# Reading a nanobody interface, substitution by substitution

The target is a UBC core domain-containing protein from leotiomyceta.

Target sequence, possibly a single domain: MPPMPLHVTSFKPGSLDYTSLPQLPLPPWCTPQAQRALGREMDRMQKVQGDTPLSELGWYIDFTRMDNMCQWIVELHSFDRTLPLAADMERLGVQSIVCELRFGADYPMSPPLVRVIRPRFVPFLQGGGGNVTSGGAMCLELLTSTGWLPAYQIDAVLLQVRLAISATDRPARLDARNVHKDYGVAEAFDAYKRAAVTHGWKVPEDMQKRMTF

Starting nanobody, numbered sequentially along the chain: QVQLVESGGGLVQAGGSLRLSCAVSGRTFRESAIGWFRQAPGKEREFVATISRTGGIILYADSVKGRFTISRDTAKNMVFLQMNSLKIEDTALYYCAVIKRVSFTGPPSTDSVAYWGQGTQVTVSS

Folding the sequences together gives this model.
């Protein structure tokens, strides 16, 4: 009998209720130039997703539900079972970390805002980690004007986010008491800005417009 | 159980207009991108237009841009294809489709379709 084929958490695509997620109107900040660049990324990533086992990919997008080129919903999944996060996910019945990406008017010259919508993580001051800010935003150098390069592919960005969440020096833990409570975009934006200031990283000039919700 | 029912086809003179309708089952309508494809005699089925779930993303085949308009009515669970300035080469069986693999930059293939309607015939005469 072969060993268990996966050393990662379970994930079943198609279970996410998209009506429970932020639905921004037709893109108020997404320029035709940004839409063309994002469309190329969407087509490429849809092919990658179709050609790769999901457990190896670790991200999932339902491209048939994409309705706003500047607002993506992504599920991060299939985390290594040796991580404390993975144990929390299995114990609490969480199959994916639901993320939102918001692209600004200057894309591809500006990075996306990447934030967790759900589940909530234990805050840093209460022993949490995983590079998830108190408001759910992912503030990594590549996601700021300081470290962003226009040539970055969005699935490579998602890999960096996965690696940040999977950090072992300060392990991520899920907040069991609040696991079903969503992060708001305002708290994410505030936490992103505080983290960028703390690290000396520049916030993109088009970031404020992305708070429309 | 997905249902797609097309209507509005018929005979029209070149230069004329027709409006095609597609009734889509309720949850599938609200949750899916919908497209129109067409098949002329002796040819493969080809892409005409797609519209995303709420209409935020719309694509057209180059051959119909500026002449055809796709739209949706959420209250009626309907998708429409308004066809203006019709040409003889627009003669085809037109299909409504639920899209499983969308294209964001160019025409999707028929392999991108999850469910097809029965089709409605459009015939353009000189």
């Amino acid at each position: 009998m072969p060993p268990m084929p996966l050393h990662v958490t379970s994930f079943k695509p198609g279970s996410l209720d998209y009506t429970s997620l932020p639905q921004l109107p037709l893109p108020p900040w997404c320029t035709p130039q940004a839409q063309r660049a994002l469309g190329r990324e969407m087509d490429r990533m849809q092919k990658v997703q179709g050609d790769t086992p999901l457990s190896e990919l670790g991200w999932y997008i339902d491209f048939t539900r994409m309705d706003n080129m500047c607002q993506w919903i992504v599920e991060l999944h299939s985390f290594d079972r040796t991580l404390p996060l993975a144990a929390d996910m299995e114990r609490l019945g969480v199959q994916s970390i639901v993320c939102e990406l918001r692209f600004g008017a200057d894309y591809p010259m500006s990075p996306p805002l990447v934030r967790v919508i759900r589940p909530r993580f234990v805050p840093f001051l209460q022993g949490g980690g995983g590079n998830v800010t108190s408001g759910g935003a992912m503030c990594l150098e590549l996601l700021t004007s300081t470290g962003w390069l226009p040539a970055y592919q969005i699935d490579a960005v998602l890999l960096q986010v996965r690696l940040a969440i999977s950090a072992t020096d300060r392990p991520a833990r899920l907040d069991a008491r609040n696991v079903h409570k969503d992060y708001g975009v305002a708290e994410a934006f505030d936490a992103y800005k505080r983290a960028a200031v703390t690290h000396g990283w520049k916030v993109p000039e088009d970031m404020q417009k992305r708070m429309t919700f | 159980q997905v249902q797609l029912v097309e209507s509005g086809g018929g005979l029209v003179q070149a230069g004329g207009s027709l409006r095609l309708s597609c009734a889509v089952s309720g949850r599938t309508f609200r949750e899916s991108a919908i497209g129109w494809f067409r098949q002329a005699p002796g040819k493969e089925r080809e892409f005409v237009a797609t519209i995303s779930r709420t209409g935020g993303i719309i694509l057209y085949a180059d051959s119909v841009k500026g002449r055809f308009t796709i739209s949706r009515d959420t209250a009626k669970n309907m998708v429409f294809l308004q066809m203006n300035s019709l040409k003889i080469e627009d003669t085809a069986l037109y299909y409504c489709a639920v899209i499983k693999r969308v294209s964001f930059t160019g025409p999707p293939s028929t392999d991108s379709v999850a469910y097809w309607g029965q089709g409605t015939q459009v015939t353009v005469s000189s």

Every structure here is predicted, and every binding outcome is inferred from those structures rather than measured.

## S52D/K100Y/S103K

Q: The starting nanobody is our baseline. What happens with S52D/K100Y/S103K, which alters CDR2 and CDR3?

A: Computed binding goes down sharply. In the baseline, binder S52 hydrogen-bonds to target D67, while K100 and S103 only graze target T64 and D43, respectively. The candidate has no reliable binding pose. An aspartate beside D67 may be repelled, but the three substitutions cannot be judged separately.

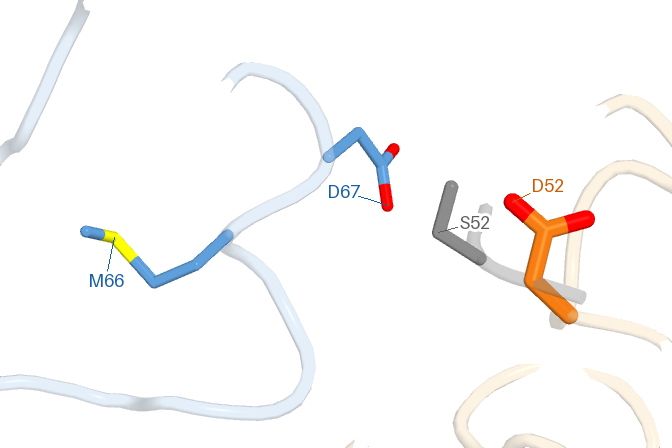
S52D near target M66 and D67, with the old side chain gray, the new one orange and target residues blue. Dashes in these pictures mark polar contacts in a single prediction; some don't hold up in repeat predictions, and the text doesn't count them.

## S52D/G56A

Q: How does S52D/G56A fare, with both substitutions in CDR2?

A: It scores far below the baseline and cannot be placed with confidence. Binder G56 lightly touches target L26 and D67, and alanine could restrict the loop there. This candidate shares S52D with the previous one, which suggests, without proving, that target D67 prefers a neutral hydroxyl to another acid.

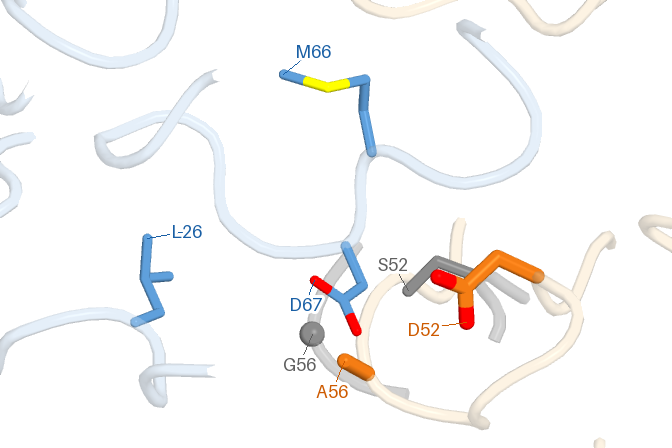
S52D/G56A with target L26, M66 and D67.

## E31D/R101G

Q: E31D/R101G shortens a CDR1 acid and removes a CDR3 side chain. What follows?

A: The modelled interface deteriorates severely, leaving no dependable pose. The baseline contacts do not explain this: binder E31 has no consistent partner, and R101 only brushes target Q46. Glycine might make CDR3 too flexible.

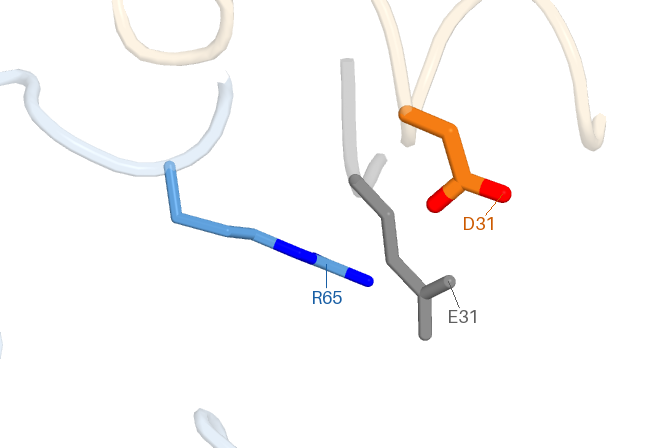
E31D with target R65.

## T105Y

Q: What does T105Y do by placing an aromatic ring in CDR3?

A: Computed binding goes up greatly, and this candidate becomes the baseline. Binder T105 lies against target G39, R40 and D43, making side-chain and backbone hydrogen bonds with D43. Y105 keeps the backbone bond and the G39 and R40 contacts, gives up the other D43 interactions, and reaches target R36.

Nearby, binder G106 gains a backbone hydrogen bond to D43, while V102 and F104 lose packing against target F63 and D43, respectively. Broader coverage of the target helix, together with the new bond, plausibly outweighs those losses.

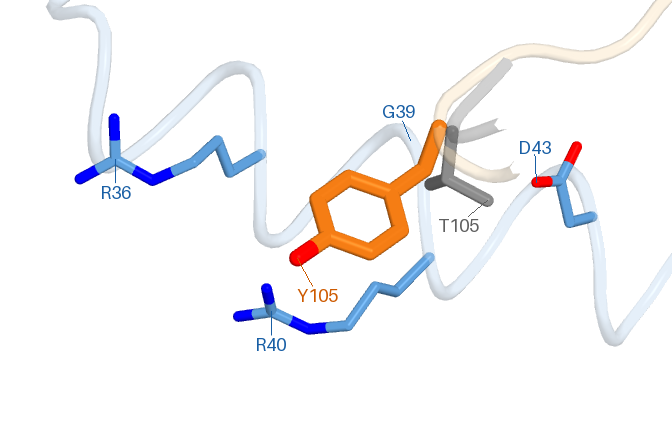
T105Y with target R36, G39, R40 and D43.

## A33F/R101K

Q: A33F/R101K enlarges a CDR1 residue and exchanges basic residues in CDR3. Which way does the prediction move?

A: The modelled interface improves, and both substitutions are carried forward. Binder A33 has no persistent contact, whereas F33 rests against target T64. K101 touches target Q46 more lightly than R101 does, and binder I57 gains contact with target N68. The ring probably fills space that alanine leaves open, although this pair does not isolate its effect.

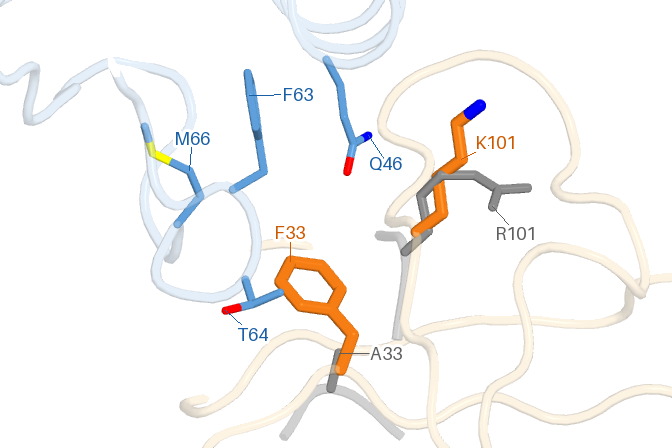
A33F/R101K with target Q46, F63, T64 and M66.

## F33Y/R53T/F104L

Q: What should we expect from F33Y/R53T/F104L, one substitution in each CDR?

A: It is predicted to destabilize the complex greatly, and its pose is uncertain. In the baseline, binder F33 meets target T64, and R53 forms a salt bridge with target D67, despite sitting near the target's positive R65. Binder F104 nestles among target G39, M42, F63, M66 and M69. Losing the salt bridge or the F104 ring could be costly, as could adding a hydroxyl at position 33.

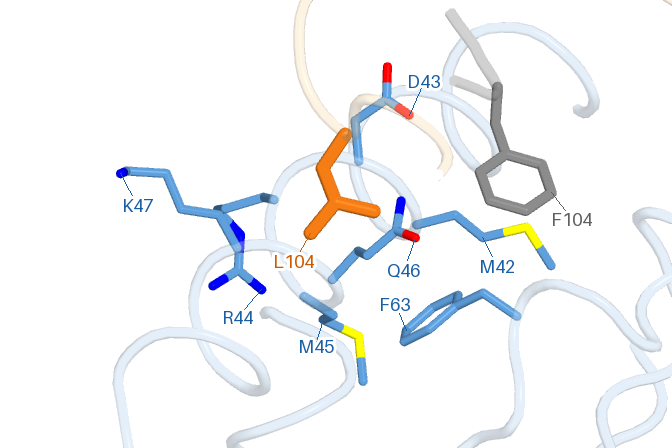
F104L overlaid on the baseline pose, with target M42, D43, R44, M45, Q46, K47 and F63.

## S32T/I99L/K100R

Q: S32T/I99L/K100R makes conservative exchanges in CDR1 and CDR3. How does it compare?

A: It scores above the baseline and replaces it. Binder T32 now grazes target T64, R100 brushes T64 as lysine does, and position 99 still lacks a steady partner. Binder V102 regains its packing against target F63. These small differences hint at an adjustment of loop shape, but no single substitution can take the credit.

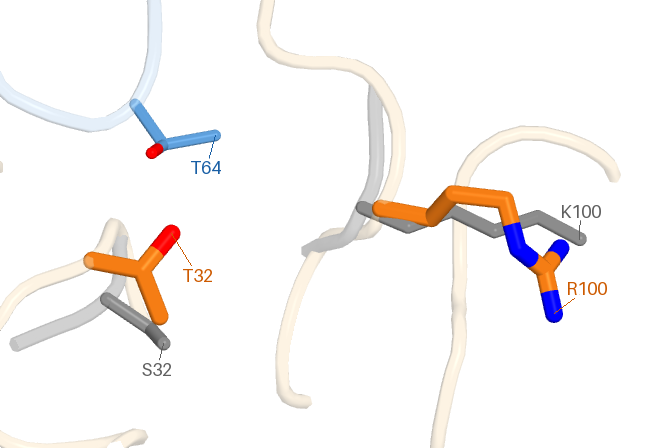
S32T/K100R with target T64.

## F33I/G56H/F104H

Q: Suppose CDR1 takes a branched side chain while CDR2 and CDR3 take histidines. What does F33I/G56H/F104H give?

A: Computed binding goes down steeply, with no trustworthy pose. The candidate removes the binder ring beside target T64, enlarges G56 near target D67, and puts a polar ring where F104 meets the target's methionines and F63. Histidine probably suits that greasy patch poorly, though any of the three could contribute.

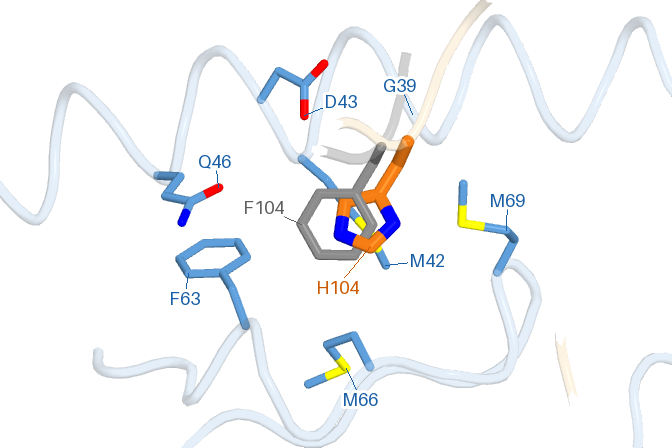
F104H with target G39, M42, D43, Q46, F63, M66 and M69.

## F33A

Q: What if F33A alone restores the original CDR1 alanine?

A: The candidate scores far below the baseline. Position 33 loses target T64, and other packing goes with it: binder S52 against target D67, I57 against N68, and V102 against F63. This isolates the ring's value in the current baseline and suggests that it also supports the neighbouring loops. F33 stays.

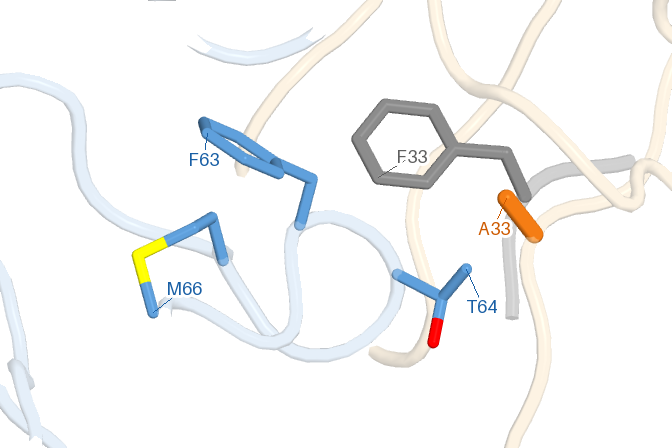
F33A with target F63, T64 and M66.

## S52W

Q: How does CDR2 respond to the large indole of S52W?

A: The modelled interface deteriorates drastically, and no convincing pose emerges. Binder S52 both touches and hydrogen-bonds to target D67. Tryptophan removes the hydroxyl and probably crowds that loop. Along with the S52D candidates, this points to a preference for a small, neutral hydrogen-bond donor.

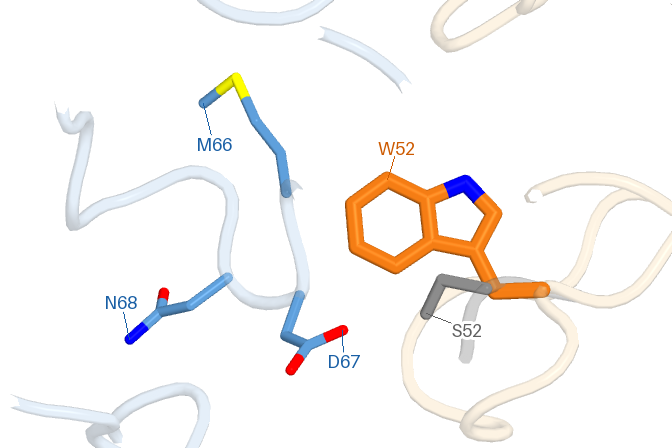
S52W with target M66, D67 and N68.

## D111E

Q: D111E lengthens a CDR3 acid by one carbon. What is the effect?

A: Computed binding is essentially unchanged, so the baseline keeps D111. Neither residue contacts the target consistently, and preserving the charge presumably disturbs little else.

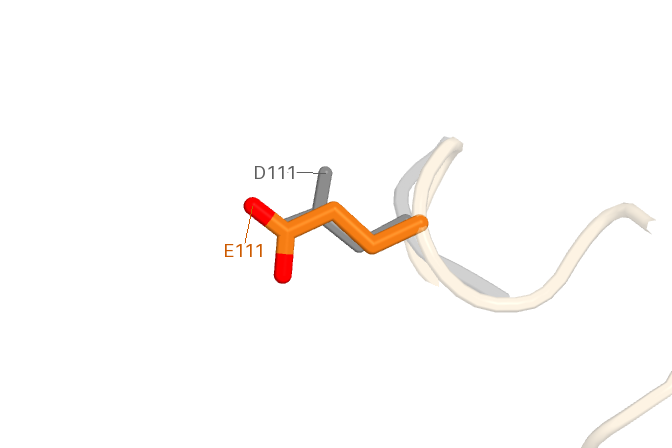
D111E, with no target residue close enough to draw.

## R53W/T54Y/I57T

Q: What comes of R53W/T54Y/I57T, which gives CDR2 two aromatic residues and a smaller, polar one?

A: The combination is predicted to destabilize the complex severely, and the nanobody's placement becomes unreliable. In the baseline, binder R53 hydrogen-bonds to target Q23 and pairs with the charge of D67. Binder T54 holds D67 through backbone and side-chain hydrogen bonds, while I57 lies along target M66, D67, N68 and M69. The substitutions likely disrupt both the polar network and the packing beside it, in unknown shares.

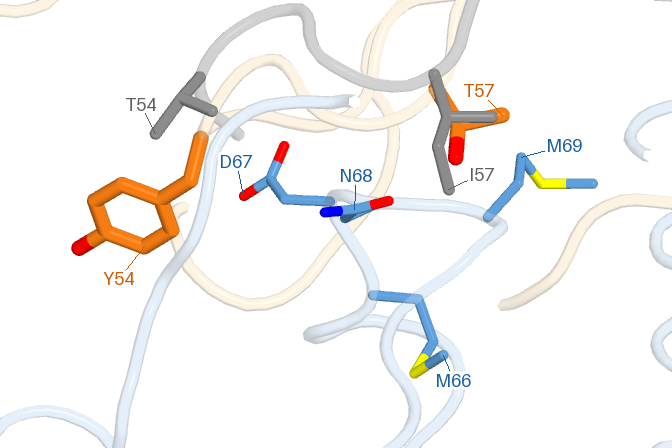
T54Y/I57T overlaid on the baseline pose, with target M66, D67, N68 and M69.

## F104T

Q: F104T puts a short, branched alcohol in CDR3. Where does this candidate land?

A: It scores far below the baseline, without a settled pose. Binder F104 spans target G39, M42, F63, M66 and M69 while its backbone hydrogen-bonds to D43. Threonine could still offer that backbone, but it seems too short and polar to cover the patch.

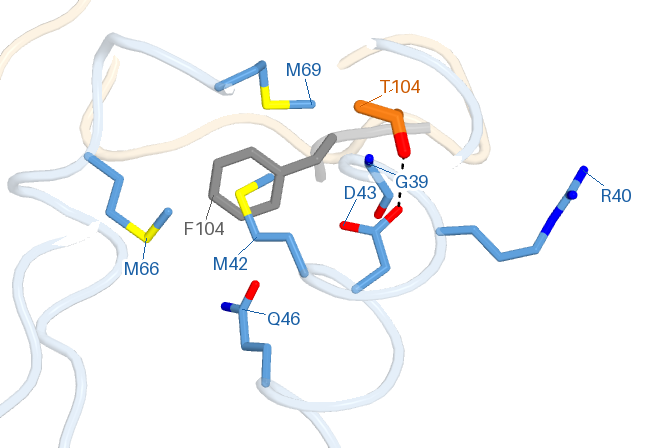
F104T with target G39, R40, M42, D43, Q46, M66 and M69.

## F104L

Q: And F104L alone, which keeps this position hydrophobic?

A: Computed binding again goes down sharply, and the pose is doubtful. Hydrophobicity alone is apparently insufficient: leucine lacks the broad, flat face that phenylalanine offers target F63 and the methionines. This substitution could account for the F33Y/R53T/F104L result, although that does not clear its partners.

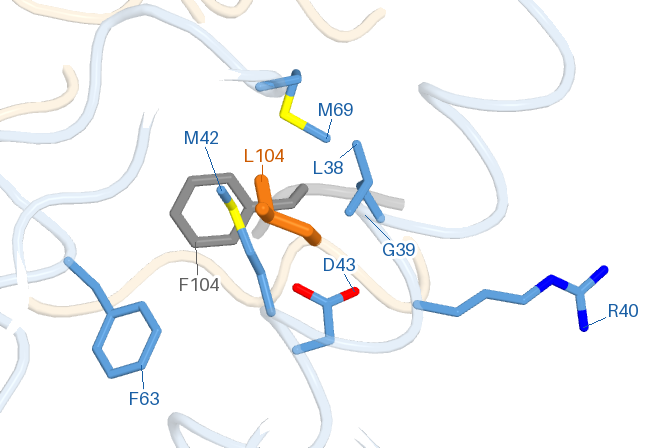
F104L overlaid on the baseline pose, with target L38, G39, R40, M42, D43, F63 and M69.

## F104N

Q: What does the amide of F104N do at the same site?

A: The modelled interface deteriorates greatly, with no credible arrangement of the complex. Asparagine would bring polar groups into mostly nonpolar surroundings. Like threonine, leucine and histidine, it is also smaller than phenylalanine, so incomplete filling is an explanation that fits them all.

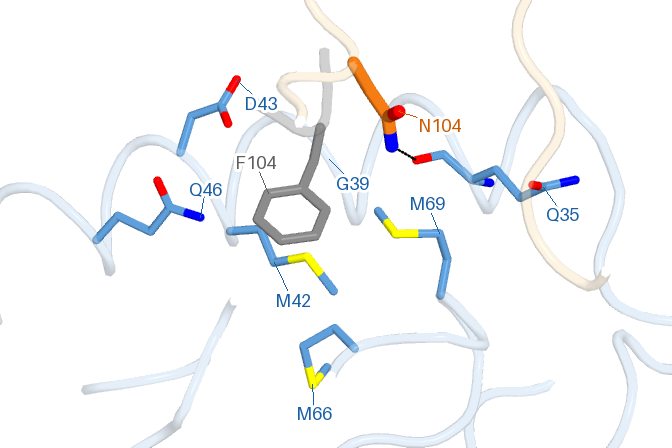
F104N with target Q35, G39, M42, D43, Q46, M66 and M69.

## G106R

Q: G106R adds a long, positive side chain to CDR3. How does it fare?

A: It scores about level with the baseline, which retains glycine. Both residues make a backbone hydrogen bond to target D43, which may be why the exchange is tolerated. Binder F104 regains packing against D43, without a clear predicted benefit.

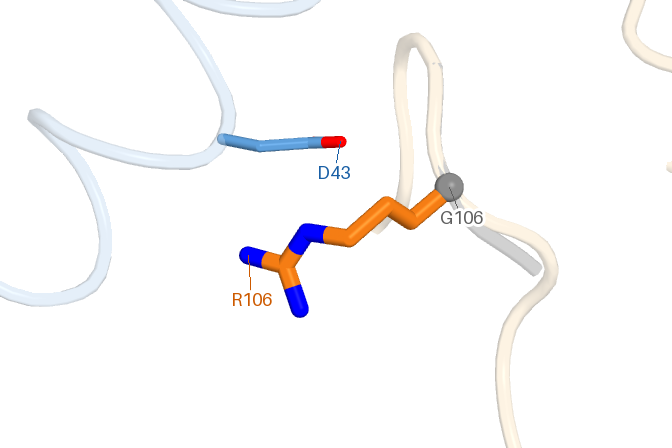
G106R with target D43.

## The resulting design

The best design overall carries S32T/A33F/I99L/K100R/R101K/T105Y. It scores far above the starting nanobody, and its interface is predicted with confidence.

Final sequence: QVQLVESGGGLVQAGGSLRLSCAVSGRTFRETFIGWFRQAPGKEREFVATISRTGGIILYADSVKGRFTISRDTAKNMVFLQMNSLKIEDTALYYCAVLRKVSFYGPPSTDSVAYWGQGTQVTVSS

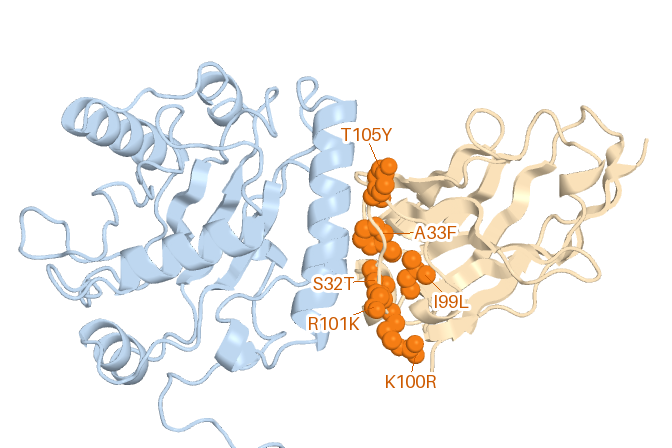
The final complex, with the target pale blue, the binder pale orange and side chains that differ from the start as orange spheres.

## What this target wants from a binder

The predictions favor three aromatic residues on the binder: F104 in the patch around target M42, F63, M66 and M69, Y105 along the helix bearing R36 and R40, and F33 against T64. Backbone hydrogen bonds accompany them, from binder positions 104 to 106 to target D43, and from V102 to target Q46.

Around target D67, they favor small hydroxyl side chains at binder positions 52 and 54, a positive R53 and a hydrophobic I57, although only position 52 is tested alone. Binder E31 also forms a salt bridge with target R65 in the final model.

The predictions argue against smaller residues at 104, alanine at 33, and bulk or probably negative charge at 52. Positions 106 and 111 tolerate the substitutions tried, with no clear computed gain.